User: What chemical problem does this site on the EfeO-type cupredoxin-like domain-containing protein from Candidatus Magasanikbacteria pose for an antibody Fv?

The target is: MPSVSDVFAKAPQTSSTAPKNVLNEQGKQIVTMTAKGFQYTLTSAATIKAGVPTTLIVDDQGIQGCGIFLASRGLIDSFVELKLGKNTIDLGTPKAGTYKITCSMGMVAPVTLHIQ

The starting Fv is: VH: DVQLQESGPSLVKPSQTLSLTCSVTGDSSPYNLWSWIRKFPGNRLEYMGFVYAGSDTYYNPSLKSRISITRDTSKNQYYLDLNSVTTEDTATYYCANERKNYWGQGTLVTVSA VL: DIVLTQSPATLSVTPGNSVSLSCRASQSVLRLLHWYQQKSHESPRLLIKYASRRVSGIPSRFSGSGSGTDFTLSINSVETEDFGMYFCQQGLGKLKTFGGGTKLEIK

Predicted starting complex, target first:
């Protein structure tokens, strides 16, 4: 127990199964993540469907530094300045590909989305 | 309405530990980051470090061997300890949450024999 | 450490005139540069965040510009209440640093 993973696995990485894709009542694909300190943490599935209207929800729990300005080449034009609490970002209908969500200076480890 | 209040001794002798408390009312969010910042005579500001309400901490490397920032979330209080002080530690000490623009009024601590 | 160099150290101005204060960073801080005013015996007062965004309640005579390494705080038509210290602060990483300050004083 003190060992691992935990038991509790739920988080992001441990042995566990991949998180499920989430669709809202209108059939939009929802990607969720948290932003805290100097980290982004994906809280929904890392693999999502291409060609589906998609919304990114970022819960800013006190992100600092470069991470305040969230960016993703190919998914977001320019950047989004996060506000404390819920941020809703329209990703449109993304094409298949592998995309990273980060900030431009590398101060936040990238979160990777696989869209296929 | 959010208030931050620094408290502690106004005079500390060299080689002792300077200990201050930041008492916060009006915001107990676990996502707050509480910083300690000091202003020296001559108007130079120095960022000392922070603690998240969730216990992650960071210390300015120039102070790392001497500084400790801790918390008691049940009291919503955040503590600064600075060991082995010298007269060069004479300053006004502030607690703050910069992202939310909360600042305490500051407390002057003089280090003198 | 990211060093912020403010100039001039002291700026004497007659009320009604306009001034510009400079802050230069030793490496890019993107737009994560903030301006504070501090009058005697008061806590720092945030004027401008993210290089150019005026904080709610700050008079429009204050404006900020710049990105990367060179930043300017401008005060149009200085008023007597504006005299005091001005500091830039960068918040790119965990270690936040401040400039040495510019003292704005009456000429």
């Amino acid at each position: 127990m003190p060992s691992v993973s935990d038991v509790f696995a739920k988080a992001p990485q441990t042995s566990s199964t991949a998180p499920k894709n989430v669709l809202n009542e209108q059939g939009k694909q929802i990607v969720t993540m948290t932003a805290k300190g100097f980290q982004y943490t994906l809280t929904s599935a890392a693999t999502i469907k291409a060609g589906v209207p998609t919304t990114l929800i970022v819960d800013d729990q006190g992100i600092q530094g470069c991470g305040i300005f969230l960016a993703s080449r190919g998914l977001i034009d320019s950047f989004v300045e996060l506000k404390l609490g819920k941020n809703t970002i329209d990703l449109g209908t993304p094409k298949a590909g592998t995309y990273k969500i980060t900030c431009s200076m590398g101060m936040v480890a990238p979160v990777t989305l696989h869209i296929q | 309405d959010v208030q931050l209040q620094e408290s502690g001794p106004s005079l500390v002798k060299p080689s002792q530990t300077l200990s201050l408390t930041c008492s916060v009312t009006g915001d107990s969010s676990p996502y707050n980051l509480w910083s300690w910042i000091r202003k020296f005579p001559g108007n130079r500001l120095e960022y000392m470090g922070f603690v998240y309400a969730g216990s992650d901490t960071y210390y300015n490397p120039s102070l790392k061997s001497r500084i400790s920032i801790t918390r008691d979330t049940s009291k919503n209080q955040y503590y600064l300890d600075l060991n082995s002080v010298t007269t060069e530690d004479t300053a006004t000490y502030y607690c703050a949450n910069e992202r939310k623009n909360y600042w305490g009024q500051g407390t002057l601590v003089t280090v003198s024999a | 450490d990211i060093v912020l160099t403010q100039s001039p150290a002291t700026l004497s101005v007659t009320p009604g005139n306009s001034v510009s204060l400079s802050c230069r960073a030793s490496q890019s801080v993107l737009r994560l540069l903030h301006w504070y005013q501090q009058k005697s015996h008061e806590s720092p007062r945030l004027l401008i965040k993210y290089a150019s965004r005026r904080v709610s309640g700050i008079p429009s005579r204050f404006s900020g510009s710049g990105s990367g390494t060179d930043f300017t705080l401008s005060i149009n038509s200085v008023e007597t209440e504006d005299f005091g210290m001005y500091f830039c602060q960068q918040g790119l990483g965990k270690l936040k640093t401040f400039g040495g300050g510019t003292k704005l004083e009456i000429k």

Advisor: The site is mostly loops, mixing exposed backbone with charged and hydrophobic side chains, so a binder must satisfy polar groups while covering their greasy neighbours. Every structure and outcome here reflects a computed view of the interface, not a measurement. Numbering is sequential along each chain; binder residues carry VH or VL, and unprefixed residues are the target's. The template is the best design so far.

User: Is the interaction likely to be reinforced by VL L32Y/R53F?

Advisor: No, it is likely undermined severely. In the template, VL L32 rests against G65 and F69, and VL R53 forms a salt bridge with E81. The mutant cannot be placed reliably, so contacts cannot explain the drop.

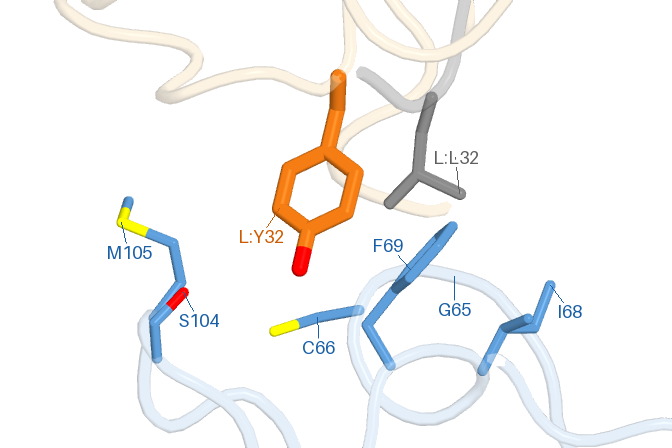
VL L32Y near G65, C66 and F69, with the old side chain gray, the new one orange and target residues blue. These views use one predicted model apiece and draw its polar contacts as dashes; the text counts only contacts that most of the models share.

User: Is the VH Y52D/VL L92A mutant a better binder than the template?

Advisor: Yes, it is predicted to be better, and becomes the template. VH Y52 hydrogen-bonds to the G37 and G62 backbones, whereas the aspartate pairs with K36. The VL alanine gives up leucine's contact with M105 and only grazes F38. The new charge pair may help, but neither substitution is tested alone.

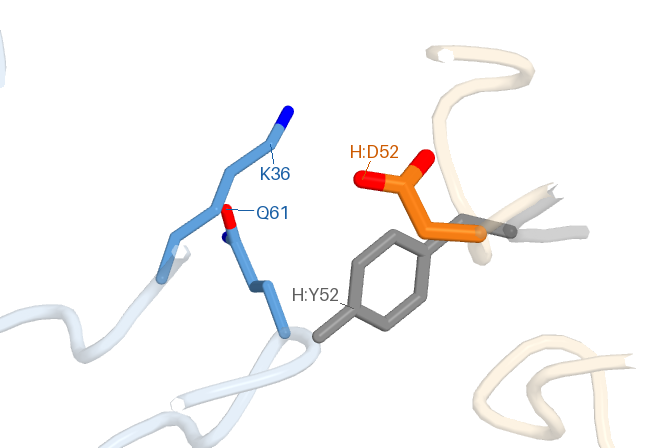
VH Y52D near K36 and Q61, with the old binder laid onto the new pose.

User: Would VH A53S/VL R31F be a step backward?

Advisor: No, a predicted step forward, and both are kept. VH A53 has no steady partner, while the serine hydrogen-bonds to the Q61 backbone. VL R31 only brushes M105, while the phenylalanine lies against F69. Either the polar match or the aromatic one could account for the gain.

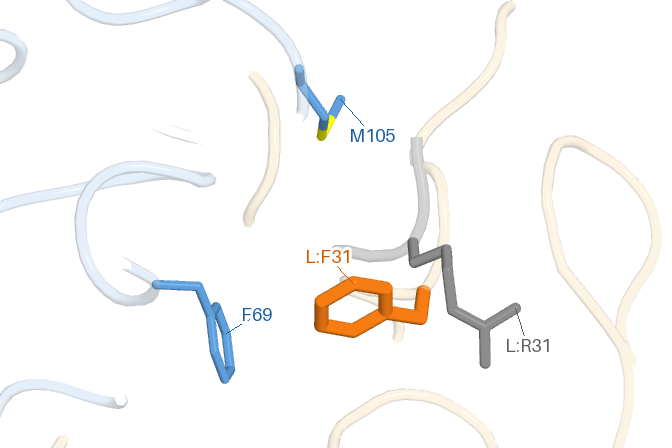
VL R31F near F69 and M105.

User: Is binding impaired by VL L32Y/R53E?

Advisor: No, predicted binding is preserved, and the template stays. Like VL L32, the tyrosine contacts C66 and F69, but it also reaches M105 and hydrogen-bonds to S104 and the C66 backbone. VL E53 replaces the E81 salt bridge with a like charge. Gain and repulsion may cancel.

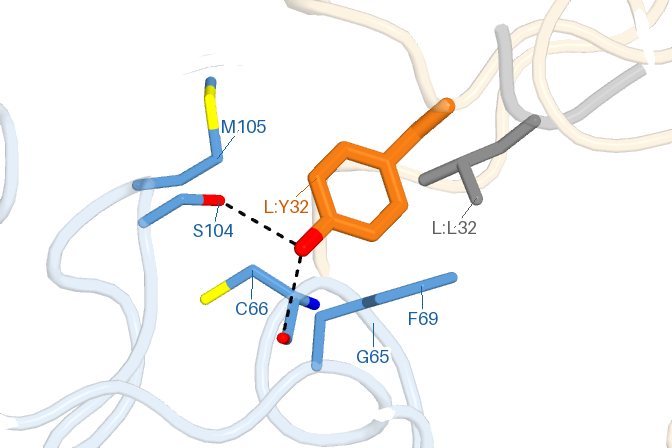
VL L32Y near C66, F69, S104 and M105.

User: Is VL F31V/Y50F likely to reinforce the interaction?

Advisor: No, it likely undermines it. The short valine nearly loses the contact VL F31 makes with F69, while VL F50 keeps tyrosine's contact there and adds E81. Reduced aromatic packing is a plausible cause, though the missing hydroxyl may also matter.

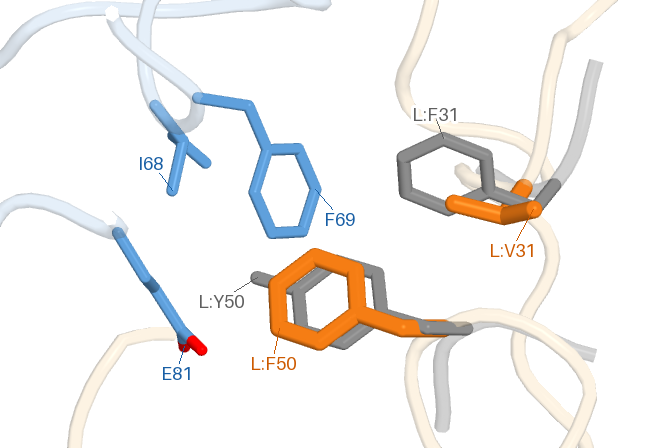
VL F31V/Y50F near I68, F69 and E81.

User: Does VL R53K/G93S make a better binder?

Advisor: No, a poorer one is predicted. VL K53 retains arginine's salt bridge with E81, and VL S93 skims F38 just as glycine does. The contacts do not explain the loss.

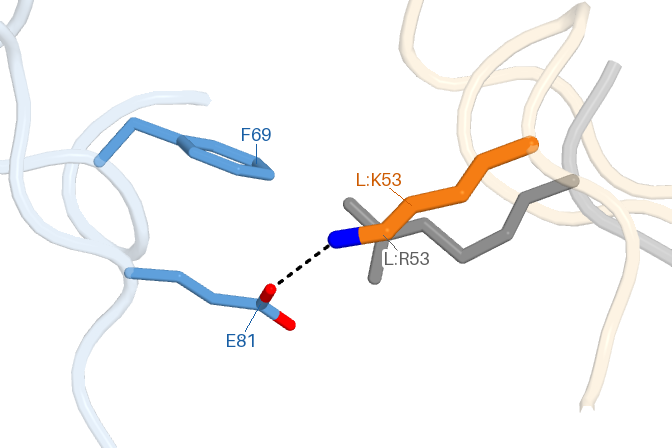
VL R53K near F69 and E81.

User: Would VL V29M set the binder back?

Advisor: No, the prediction is more like standing still. The valine has no steady target contact, and methionine scarcely reaches M105, apparently too peripheral a touch to matter. The template keeps valine.

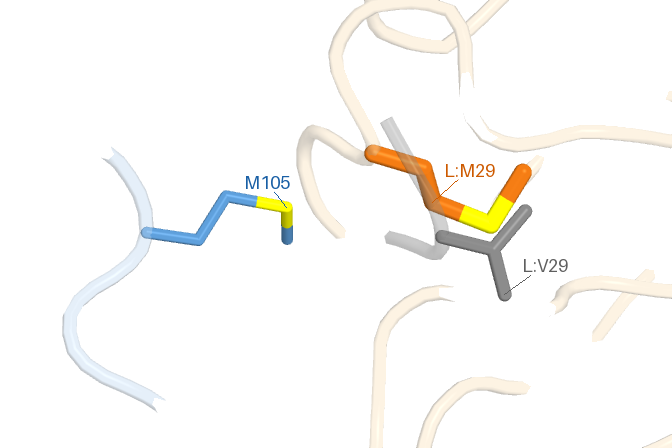
VL V29M near M105.

User: Does VH Y31F/D52Q impair binding?

Advisor: No, it is expected to hold level, so the template stands. The ring at VH 31 moves from L84 and G85 to Q61. VH Q52 loses the salt bridge but still touches K36, and hydrogen-bonds to the G37 and G62 backbones. This looks like an even exchange.

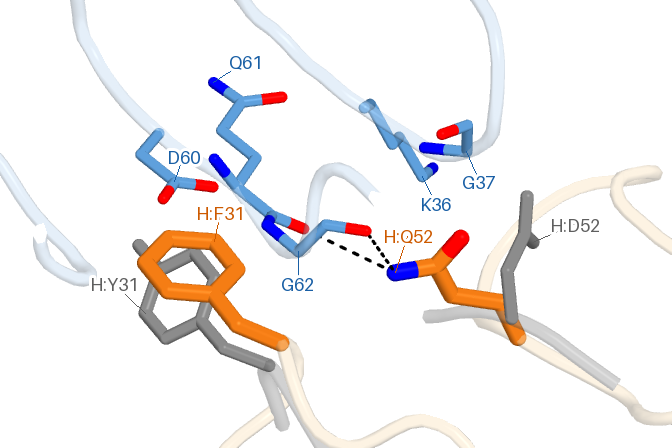
VH Y31F/D52Q near K36, G37, Q61 and G62, with the old binder laid onto the new pose.

User: Is the interaction likely to be strengthened by VH D52S/VL L32Y?

Advisor: No, it is likely left as is, and neither is kept. The serine hardly reaches K36, forfeiting the salt bridge. The tyrosine again adds M105 packing and a hydrogen bond to the C66 backbone, which may compensate.

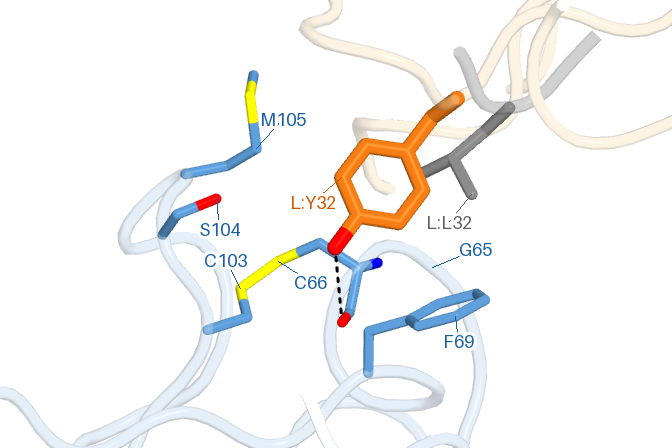
VL L32Y near C66, F69, S104 and M105.

User: Is the VL K96F mutant a better binder than the template?

Advisor: Yes, it is the better binder as modelled, and becomes the template. Lysine only grazes Q64, whereas phenylalanine settles against both F38 and Q64. VH F50 also gains contact with F38, and VH Y58 hydrogen-bonds to the G37 backbone. This lone substitution suggests that the surface around F38 suits a nonpolar ring better than a flexible charge.

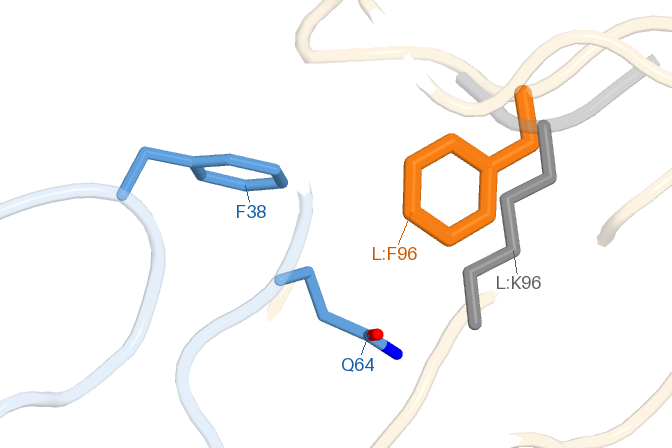
VL K96F near F38 and Q64.

User: Would VH F50T be a step backward?

Advisor: Yes, predicted binding worsens. The phenylalanine covers F38 and Q64, while the small threonine only brushes Q64. Hydrogen bonds from VH S53 and VH Y58 to the target backbone also disappear, so the ring probably helps seat the surrounding loop.

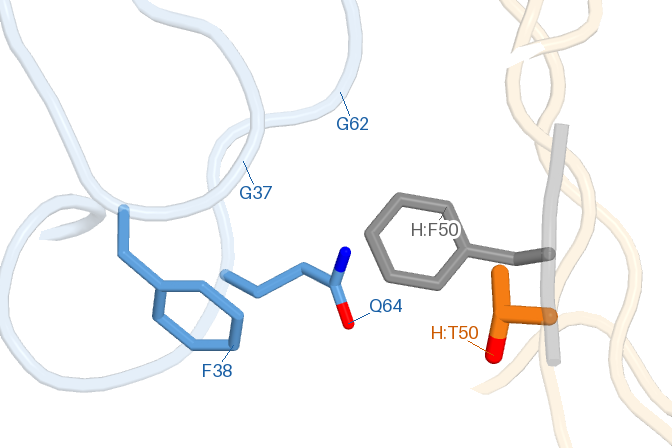
VH F50T near G37, F38, G62 and Q64.

User: Is binding impaired by VH E98R/VL F96Y?

Advisor: Yes, it is predicted to suffer. VH E98 hardly meets Q64, and arginine gains a hydrogen bond there. However, VL Y96 loses phenylalanine's hold on F38 and Q64, and VH D52 loses its K36 salt bridge. The added hydroxyl or the bulky charge reversal could be responsible.

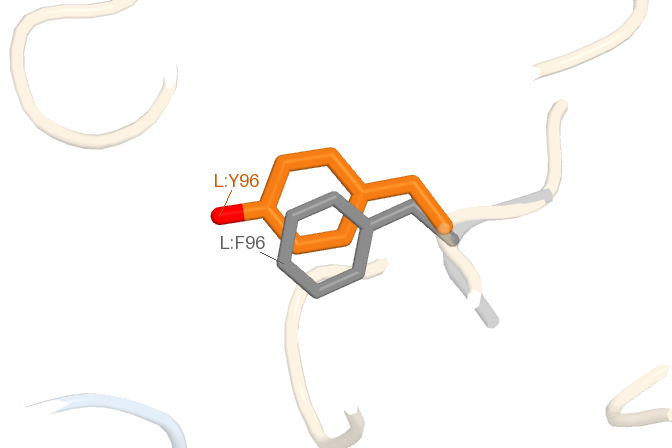
VL F96Y, with the old binder laid onto the new pose and no target residue close enough to draw.

User: Is VH F50L/R99P likely to reinforce the interaction?

Advisor: No, it likely undermines it drastically, and no dependable pose emerges. In the template, VH R99 pairs with D60, hydrogen-bonds to the I63 and L82 backbones, and lies against I68 and L84. Proline cannot supply those polar bonds, though losing the VH F50 ring beside F38 and Q64 may contribute.

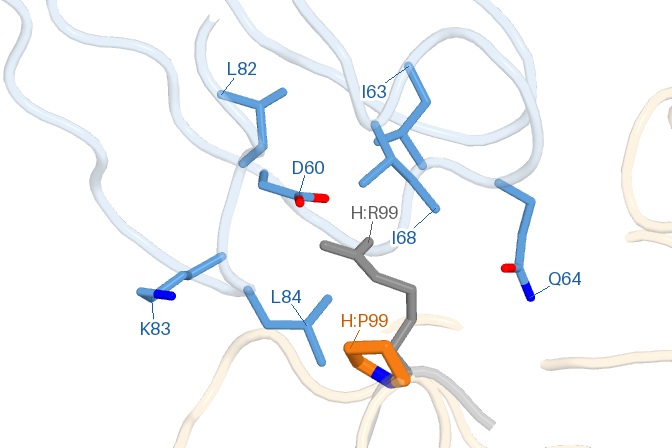
VH R99P near D60, I63, I68, L82 and L84, with the mutant laid onto the template's pose.

User: Does VL L32H/K94E make a better binder?

Advisor: Yes, a better one is predicted, and both enter the template. VL L32 at this stage contacts C66; histidine adds F69, M105 and a hydrogen bond to S104. VL 94 touches F38 with either charge. A compact polar ring seems suited to the mixed patch around S104, but the charge reversal may share the credit.

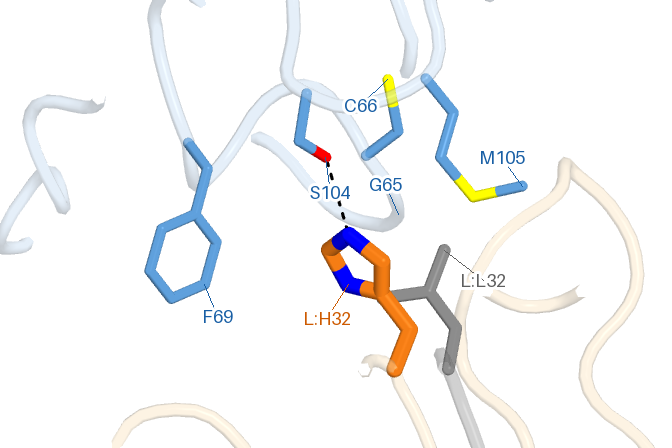
VL L32H near C66, F69, S104 and M105.

User: Would VH D52N/R99D be a step backward?

Advisor: Yes, predicted binding worsens sharply, and the mutant has no reliable placement. Asparagine removes the charge that pairs with K36, and aspartate replaces the partner of D60 with a short, like-charged group. Both plausibly spoil the charge match.

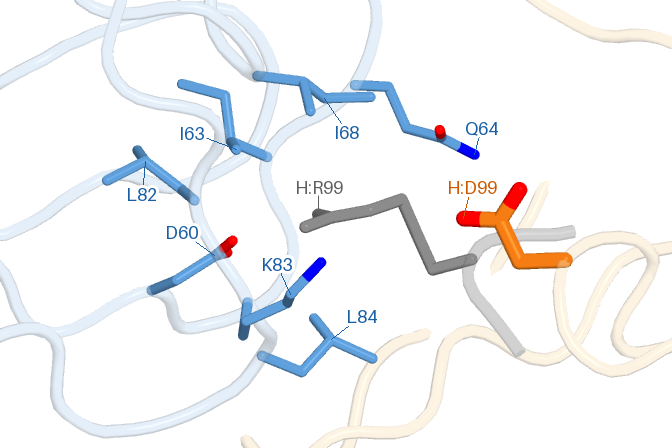
VH R99D near D60, I63 and L82, with the mutant laid onto the template's pose.

User: Does VH L33H/R99E impair binding?

Advisor: Yes, severe impairment is predicted. VH H33 keeps leucine's contact with Q64 but not G62. VH E99 loses arginine's whole network and merely grazes I68; the pose shifts, and VH S53 lets go of Q61. Every mutant lacking VH R99 fares far worse, suggesting an anchor, although each carries a second substitution.

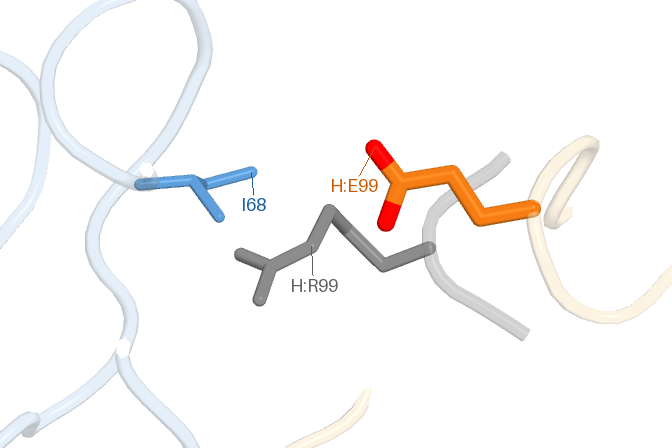
VH R99E near I68, with the old binder laid onto the new pose.

User: Which design is best overall?

Advisor: The one carrying VH Y52D/A53S and VL R31F/L32H/L92A/K94E/K96F. It is predicted to bind far better than the start, with a confidently modelled interface.

Its sequence is: VH: DVQLQESGPSLVKPSQTLSLTCSVTGDSSPYNLWSWIRKFPGNRLEYMGFVDSGSDTYYNPSLKSRISITRDTSKNQYYLDLNSVTTEDTATYYCANERKNYWGQGTLVTVSA VL: DIVLTQSPATLSVTPGNSVSLSCRASQSVLFHLHWYQQKSHESPRLLIKYASRRVSGIPSRFSGSGSGTDFTLSINSVETEDFGMYFCQQGAGELFTFGGGTKLEIK

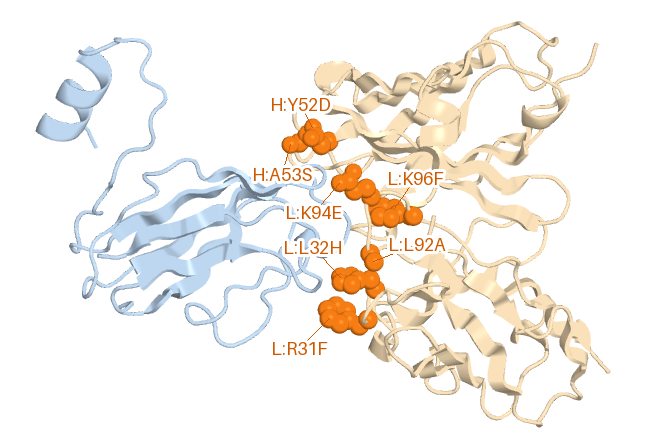
The final complex, with the target pale blue, the binder pale orange and side chains that differ from the start as orange spheres.

User: What does this target want from a binder?

Advisor: The predictions favor arginine at VH 99, long enough to lie along I68 and L84 while its charged tip engages D60 and nearby backbone. They also favor phenylalanines at VH 50 and VL 96 against F38 and Q64, each supported by a single substitution.

With less certainty, because the substitutions come in pairs, they favor an aromatic at VL 31 against F69, a hydrogen-bonding ring at VL 32 beside S104, and serine at VH 53 along the Q61 backbone. Aspartate at VH 52 and arginine at VL 53 complement K36 and E81, though some mutants that lose one of these bridges and gain other contacts hold level.

The predictions argue against proline or acids at VH 99, and against shrinking the rings that face F38 and F69. They also caution against trusting conservative swaps: tyrosine at VL 96 and lysine at VL 53 both appear in mutants expected to bind more weakly.